# Designing a minibinder against PqqD

The surface covered by the binder spanned a greasy helix, a strand and a neighbouring hydrophobic hollow, with charged side chains around the edges. It belonged to coenzyme PQQ synthesis protein D (PqqD) from Hathewaya histolytica.

Target sequence, possibly a single domain: MKRGNNIKRNDNFLLYVPHIKHKEWELRKGNIVLFFRHDKVIEKVMAWLFNKPTVTDIKLDKISSQVWLLIDDKKNILEIAEKIRENTKDNLEISSKRLILFLRYLCSKGWIYFTK

Starting minibinder, 93 residues: SEESVEETPEERRERRRRLREMMEKVEAFVEALIEGGLVNDDVIDSVLNYADFLFVDITGLNGVVNFQNPGDPEDEEEHRRFRRRLRRRLRAA

The two are predicted to dock like this:
């Protein structure tokens, strides 16, 4: 039955609300930077082995940063897509697809989570 | 600014080489931990967590996450396989 299959896949998820899980970040010159402190002994040993500092900085590009700032525990994914569309002039379908892929990436890294 | 520059085949080969080199170095460290009898749940979690950041550093073009293409599907699949391989090796010890 074609009825409902395609609609269920995207429409249901668009009503979910994203939430910031990683709390240590700041806005620097228009870009969000996430900070990950590696305070475990093993992590510090690995940082030394790889010639890395013990705090990892991960920067989001301009559009990613705009999305991050729109995550306010209240807006669902569709509402965020509408705000991003205003800035990029893409149609809503394209903006929603790209946003879903990006938010799923953030979730896969443990930086955000979703509620119904 | 135009941030959507396509990765050349040469750049892709170099990125994949850096990934392989990183994975080999992490595996060598894991083997040293096992030989030294230094494996417990906290160590496993620490190794996996830090390896995750090494992947982001290499796959994110100097640690920058891009909205249009946040992760190459091949890199993400290889990340999942590597993570699983490390966990399996560490838990067997």
């Amino acid at each position: 039955m074609k009825r409902g299959n395609n609609i269920k896949r995207n429409d249901n998820f668009l009503l979910y609300v994203p939430h910031i899980k990683h709390k240590e970040w700041e806005l620097r010159k228009g870009n969000i930077v996430l900070f990950f402190r590696h305070d475990k002994v093993i992590e510090k040993v690995m940082a030394w082995l790889f010639n890395k500092p013990t705090v990892t900085d991960i920067k989001l590009d301009k559009i990613s940063s705009q999305v991050w700032l729109l995550i306010d525990d209240k807006k669902n994914i569709l509402e965020i897509a509408e705000k991003i569309r205003e800035n990029t002039k893409d149609n809503l379908e394209i903006s929603s697809k790209r946003l879903i892929l990006f938010l799923r990436y953030l979730c896969s890294k443990g930086w955000i989570y979703f509620t119904k | 600014s135009e941030e959507s520059v396509e990765e050349t085949p040469e750049e892709r080969r170099e990125r994949r080489r850096r990934l392989r080199e990183m994975m080999e170095k992490v595996e060598a460290f894991v083997e040293a931990l096992i030989e030294g009898g230094l494996v417990n749940d906290d160590v496993i979690d620490s190794v996996l967590n830090y390896a995750d950041f090494l992947f982001v550093d290499i796959t994110g073009l100097n640690g920058v996450v891009n909205f249009q293409n946040p992760g190459d599907p091949e890199d993400e699949e290889e990340h999942r396989r590597f993570r699983r391989r490390l966990r399996r090796r560490l838990r067997a010890a």

The binder's first two helices lay against target I42, M46 and F50. The loop after them paired its backbone with target K59 and D61, then set binder F67 among target I63, V67, L99 and F102. Nothing was tested at the bench, so all structures and binding effects here are a model's predictions. Each variant was compared with its parent, the best design up to that point, and every swap was in the binder.

## 1. E3D

E3D was predicted to leave binding about the same. Near the binder's N-terminus, E3 had only grazed target D61, and the shorter aspartate made no lasting contact. The starting design remained the parent.

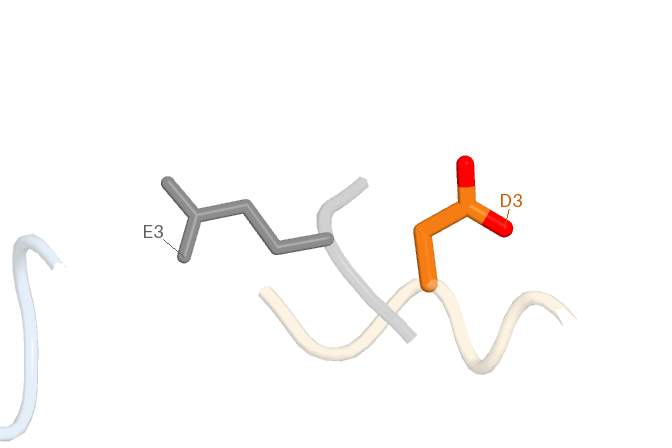
E3D, with the old binder laid onto the new pose and no target residue near enough to draw; close-ups show old side chains in gray, new ones in orange and target residues in blue. Throughout, dashed lines are the polar contacts of just the one model drawn; only those that persist from model to model count as bonds in the text.

## 2. S46R+F53N+G63S

S46R+F53N+G63S was predicted to impair binding severely and was dropped. In the parent's second helix, S46 had rested on target I42, and F53 on target F36, H38 and I58. Loop residue G63 had brushed target K59. The variant could not be placed reliably, so its contacts were unknown. Crowding by arginine, loss of the aromatic ring and reduced loop flexibility were all possible causes.

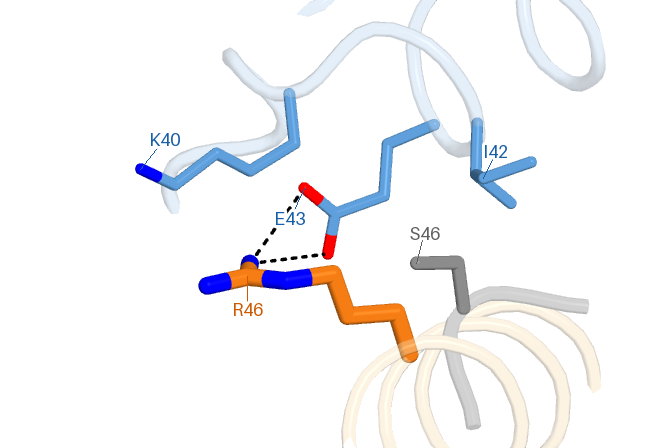
S46R beside target K40, I42 and E43.

## 3. S46A

With S46A, predicted binding hardly moved, and the parent stayed. Alanine lay against target I42 as serine had, suggesting that a small side chain served here with or without a hydroxyl.

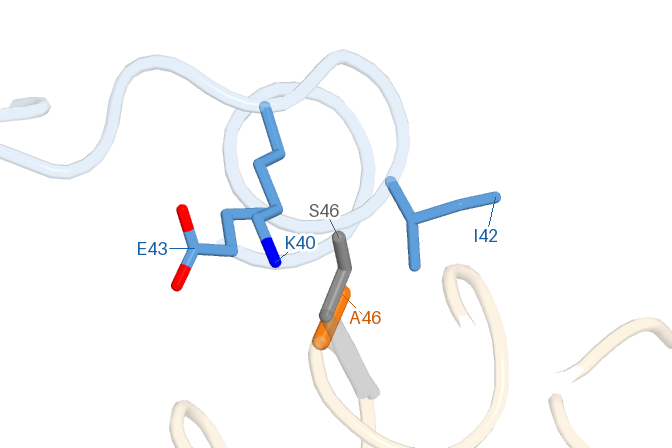
S46A beside target K40, I42 and E43.

## 4. V64S

V64S made little difference to predicted binding and was not kept. This loop valine had touched target K59 and D61, whereas serine touched only K59. With such charged neighbours, a hydrophobic side chain apparently offered little advantage.

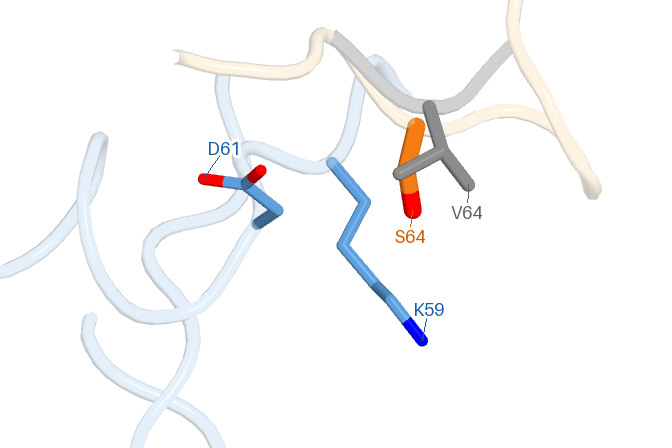
V64S with target K59 and D61.

## 5. M22F

The model gave M22F about the same binding as the parent, which was retained. Both side chains reached from the first helix to target F50. Pairing two aromatic rings brought no net benefit, and binder V26 and F53 lost touch with target M46 and I58, respectively.

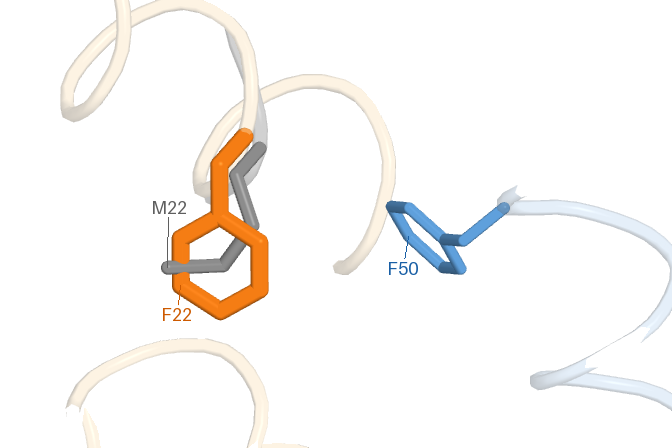
M22F next to target F50.

## 6. D57E

D57E was predicted to improve binding and became the parent. Aspartate in the second helix already formed a salt bridge with target K52. Glutamate preserved it, although binder F53 slipped away from target I58. The extra methylene may have let the charges meet with less strain, but the contacts alone did not explain the gain.

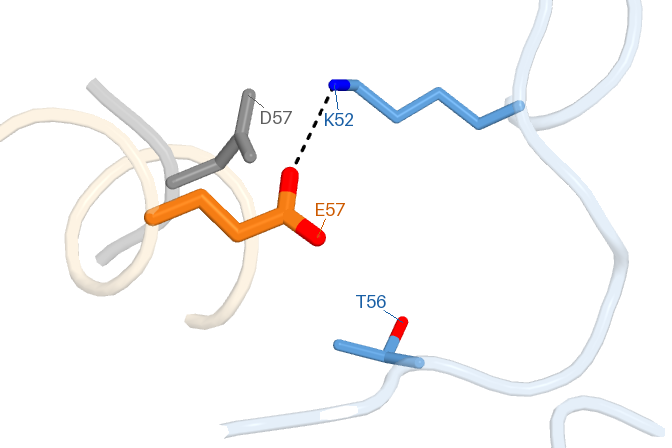
D57E with target K52 and T56.

## 7. M22H

M22H left predicted binding essentially unchanged and was set aside. Histidine lay on target F50 as methionine had. Binder F53 regained target I58, and binder G63 formed a backbone hydrogen bond with target K59, while binder N49 and Y50 lost target E43. Position 22 seemed tolerant of different sizeable side chains.

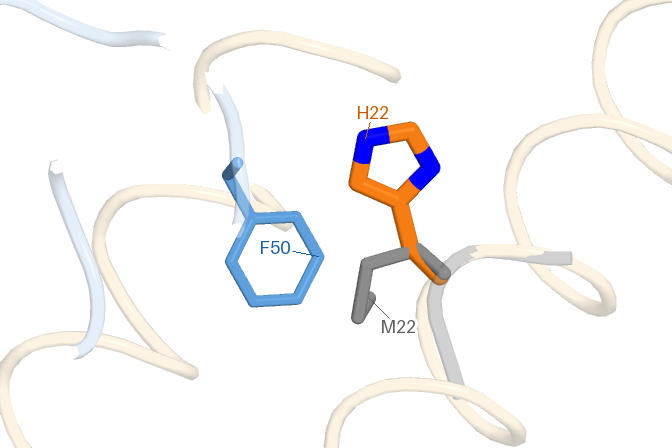
M22H next to target F50.

## 8. F67L

For F67L, the prediction was similar binding, so the parent stood. The loop phenylalanine had nestled among target I63, S64, V67, R98, L99 and F102, with backbone hydrogen bonds to target D61 and S64. Leucine kept I63, R98, L99, F102 and the bond to S64, but gave up V67 and the bond to D61. New contacts elsewhere, including binder P70 on target L101, may have compensated. The hollow did not appear to require a ring.

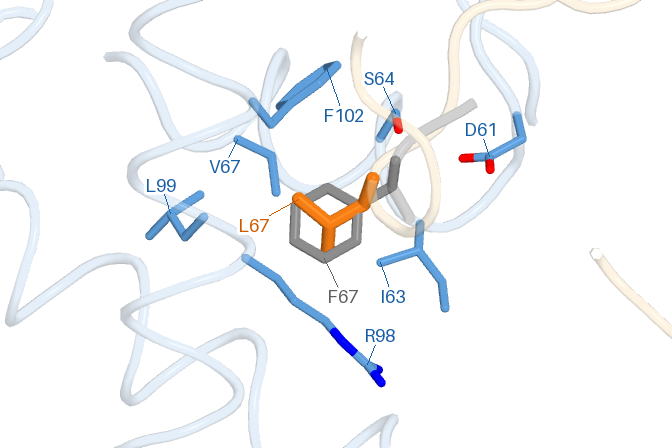
F67L among target D61, I63, S64, V67, R98, L99 and F102.

## 9. Y50G

Y50G was predicted to impair binding and was discarded. From the second helix, tyrosine had covered target H38, E43, M46 and A47, whereas glycine scarcely reached M46. Binder K25 also lost its hydrogen bond to the backbone of target L49, though binder F53 regained target I58. Removing the ring probably left this patch poorly covered, and glycine may also have destabilized the helix.

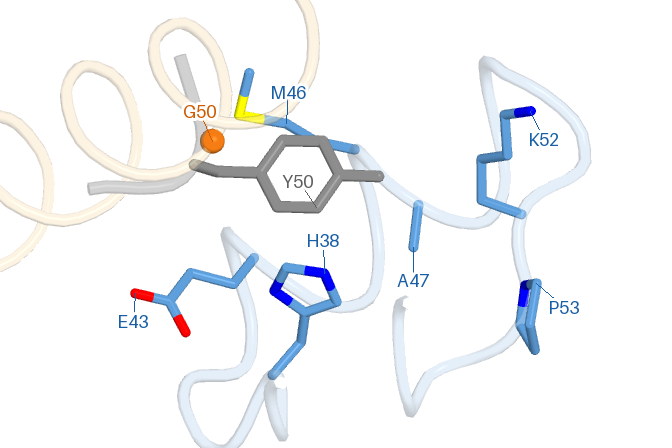
Y50G near target H38, E43, M46 and A47.

## 10. L33M+N49M+Y50I

A large impairment of binding was predicted for L33M+N49M+Y50I, which went no further. In the first helix, M33 settled on target I42, which leucine had only skimmed. In the second, M49 replaced asparagine's hydrogen bond to target E43 with simple packing. Binder I50 kept target H38, E43 and M46 but lost A47. Binder S46 gained a hydrogen bond to target E43, while binder V43 and F53 lost target I42 and H38, respectively.

Branched isoleucine may have been a poor substitute for a flat ring, consistent with Y50G, but the three swaps could not be judged separately.

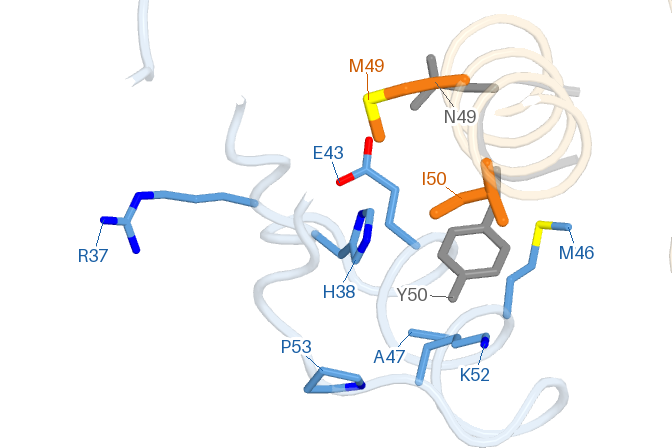
Y50I and N49M near target H38, E43, M46 and A47.

## 11. V47I+N49W+F53N

V47I+N49W+F53N was predicted to have little net effect on binding and was not adopted. All three swaps lay in the second helix. Binder I47 stayed on target M46. Binder W49 abandoned the hydrogen bond to target E43 and lay on target F36 and H38, which binder N53 still touched after losing target T56.

The new tryptophan may have made up for the missing phenylalanine. In this setting, neither F53 nor the N49 hydrogen bond was indispensable, which cautioned against blaming their loss alone in variants 2 and 10.

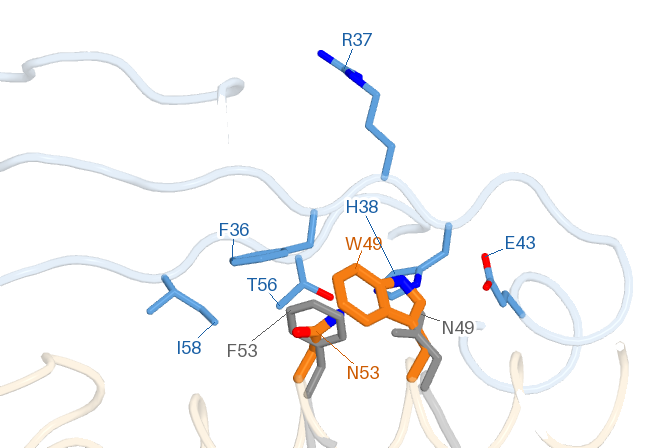
F53N and N49W near target F36, H38, E43, T56 and I58.

## 12. F67W

Predicted binding held roughly level with F67W, and the parent was unchanged. Tryptophan kept the backbone hydrogen bonds to target D61 and S64, occupied the same hollow and reached target I84. Together with F67L, this suggested room for hydrophobic side chains of several sizes, with no reward for extra bulk.

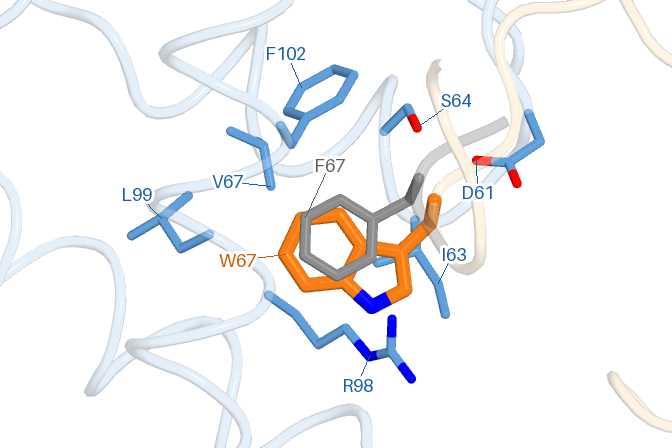
F67W among target D61, I63, S64, V67, R98, L99 and F102.

## 13. A51V+G60A+V65I

A51V+G60A+V65I was predicted to improve binding and took over as parent, carrying D57E with it. Position 51 in the second helix still only grazed target M46, and loop position 60 still had no steady partner. Binder I65 retained valine's backbone hydrogen bonds with target K59 and D61 and its packing on target L60 and Y105, while extending to target I58 and W111. Elsewhere, binder L54 gained target K52 and binder V26 lost target M46.

Fuller hydrophobic packing by isoleucine was a plausible explanation. However, the other swaps could have steadied the binder's own structure, and none was tried alone.

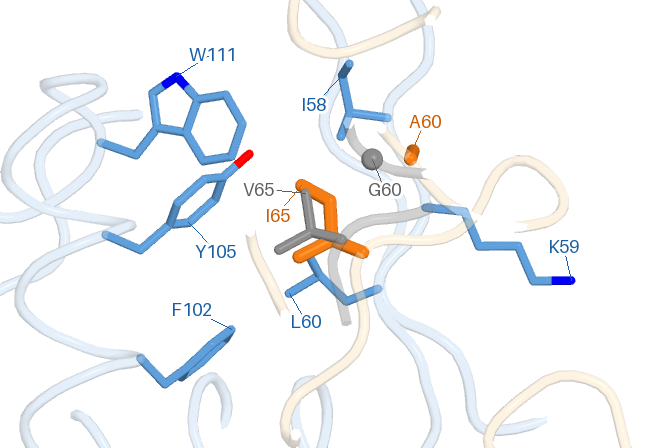
V65I and G60A, shown with target I58, K59, L60, F102, Y105 and W111.

## 14. Q68Y

Q68Y produced no clear change in predicted binding and was passed over. The loop glutamine had made a backbone hydrogen bond with target R98. Tyrosine instead lay against target I63 and R98 and hydrogen-bonded to target D90, apparently an even exchange.

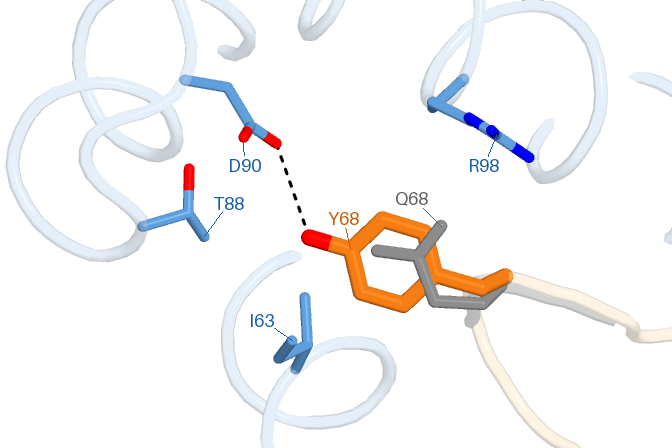
Q68Y with target I63, T88, D90 and R98.

## 15. Q68E

With Q68E, binding was predicted to match the parent's, and glutamine stayed. Glutamate replaced the backbone hydrogen bond with packing and a salt bridge to target R98, while binder L54 lost target K52. Water competes for exposed charges, which may explain why the new pair added little.

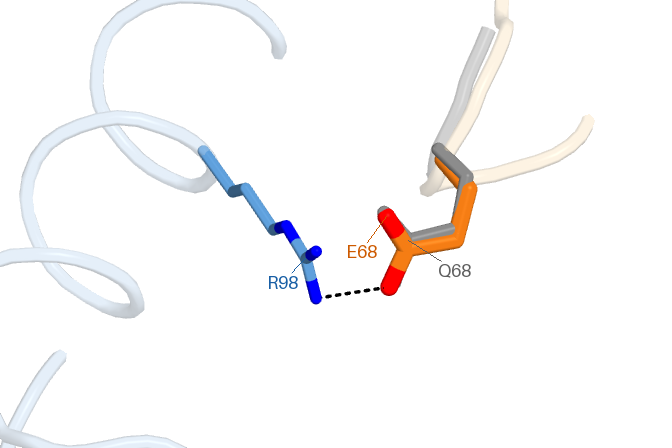
Q68E next to target R98.

## 16. E3R

E3R was predicted to be about neutral for binding and was not retained. Neither side chain held any steady contact with the target, so the N-terminus seemed indifferent to charge reversal. Binder Q68 lost its backbone hydrogen bond with target R98 at no evident cost.

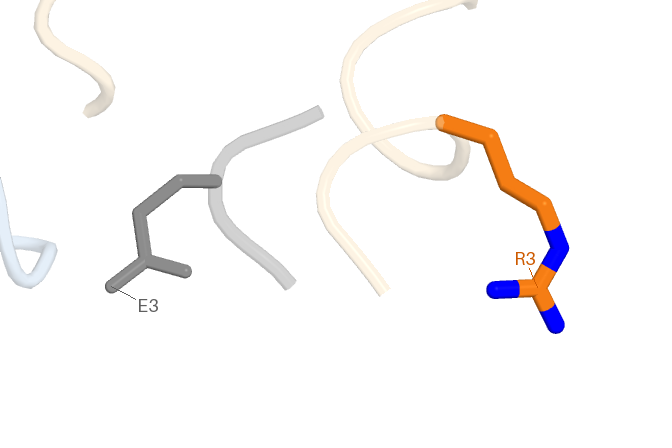
E3R, with the old binder laid onto the new pose and no target residue near enough to draw.

## 17. E3H+G63E+P70E

E3H+G63E+P70E was predicted to impair binding, and the parent was kept. Binder H3 stayed clear of the target, and binder E63 only brushed target K59, as glycine had. In the loop, P70 had rested on target F102 and Y105. Glutamate surrendered that packing for a salt bridge with target R98, while binder F67 gained target I94.

Losing proline's rigidity and its contact with the aromatic rings may have outweighed the charge pair. Replacing the flexible G63 could also have contributed, and the effects were not separated.

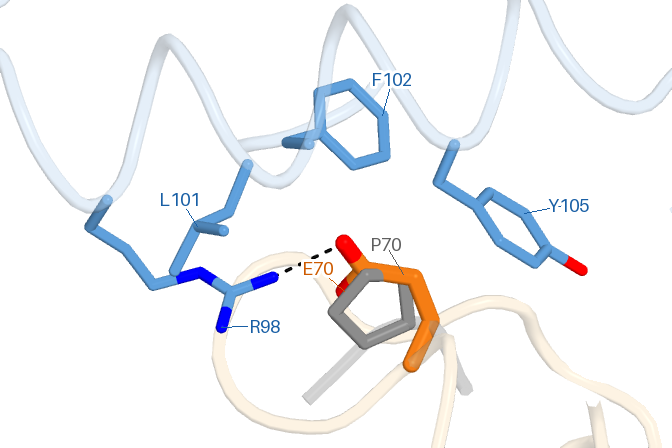
P70E near target R98, L101, F102 and Y105.

## The resulting design

The best design was variant 13, combining A51V+D57E+G60A+V65I. It was predicted to bind far better than the start, with a confidently modelled interface.

Final sequence: SEESVEETPEERRERRRRLREMMEKVEAFVEALIEGGLVNDDVIDSVLNYVDFLFVEITALNGVINFQNPGDPEDEEEHRRFRRRLRRRLRAA

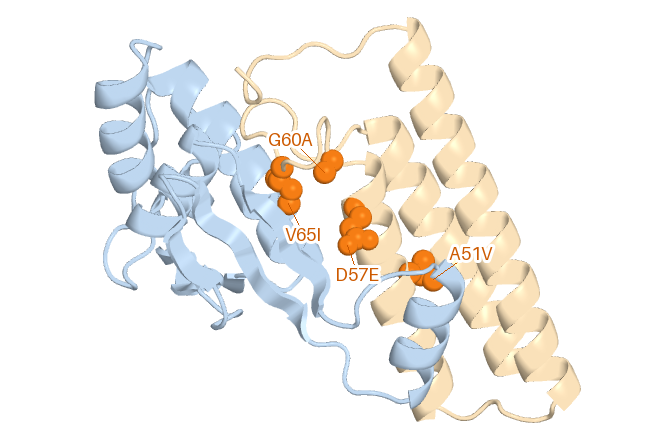
The final complex, with the target in pale blue, the binder in pale orange and side chains that differ from the start as orange spheres.

## What PqqD wants from a binder

On the target's helix, the predictions favored broad hydrophobic coverage. Binder F29, never varied, lay across target I42, V45, M46 and L49, and binder Y50 covered target H38, E43, M46 and A47. Small residues sufficed at binder position 46. At the edge, glutamate was preferred to aspartate at binder position 57, opposite target K52.

In the loop, the favored design combined backbone pairing to target K59 and D61 with binder I65 against target I58, L60, Y105 and W111, although that swap's benefit was seen only alongside A51V and G60A. The hollow around target L99 and F102 accepted leucine, phenylalanine or tryptophan at binder position 67. Binder positions 3, 22, 64 and 68 tolerated change without a predicted gain.

The clearest predicted liability was stripping away binder Y50. Arginine at binder position 46 and replacement of binder G63 or P70 also warranted caution, though each appeared only in combinations predicted to impair binding.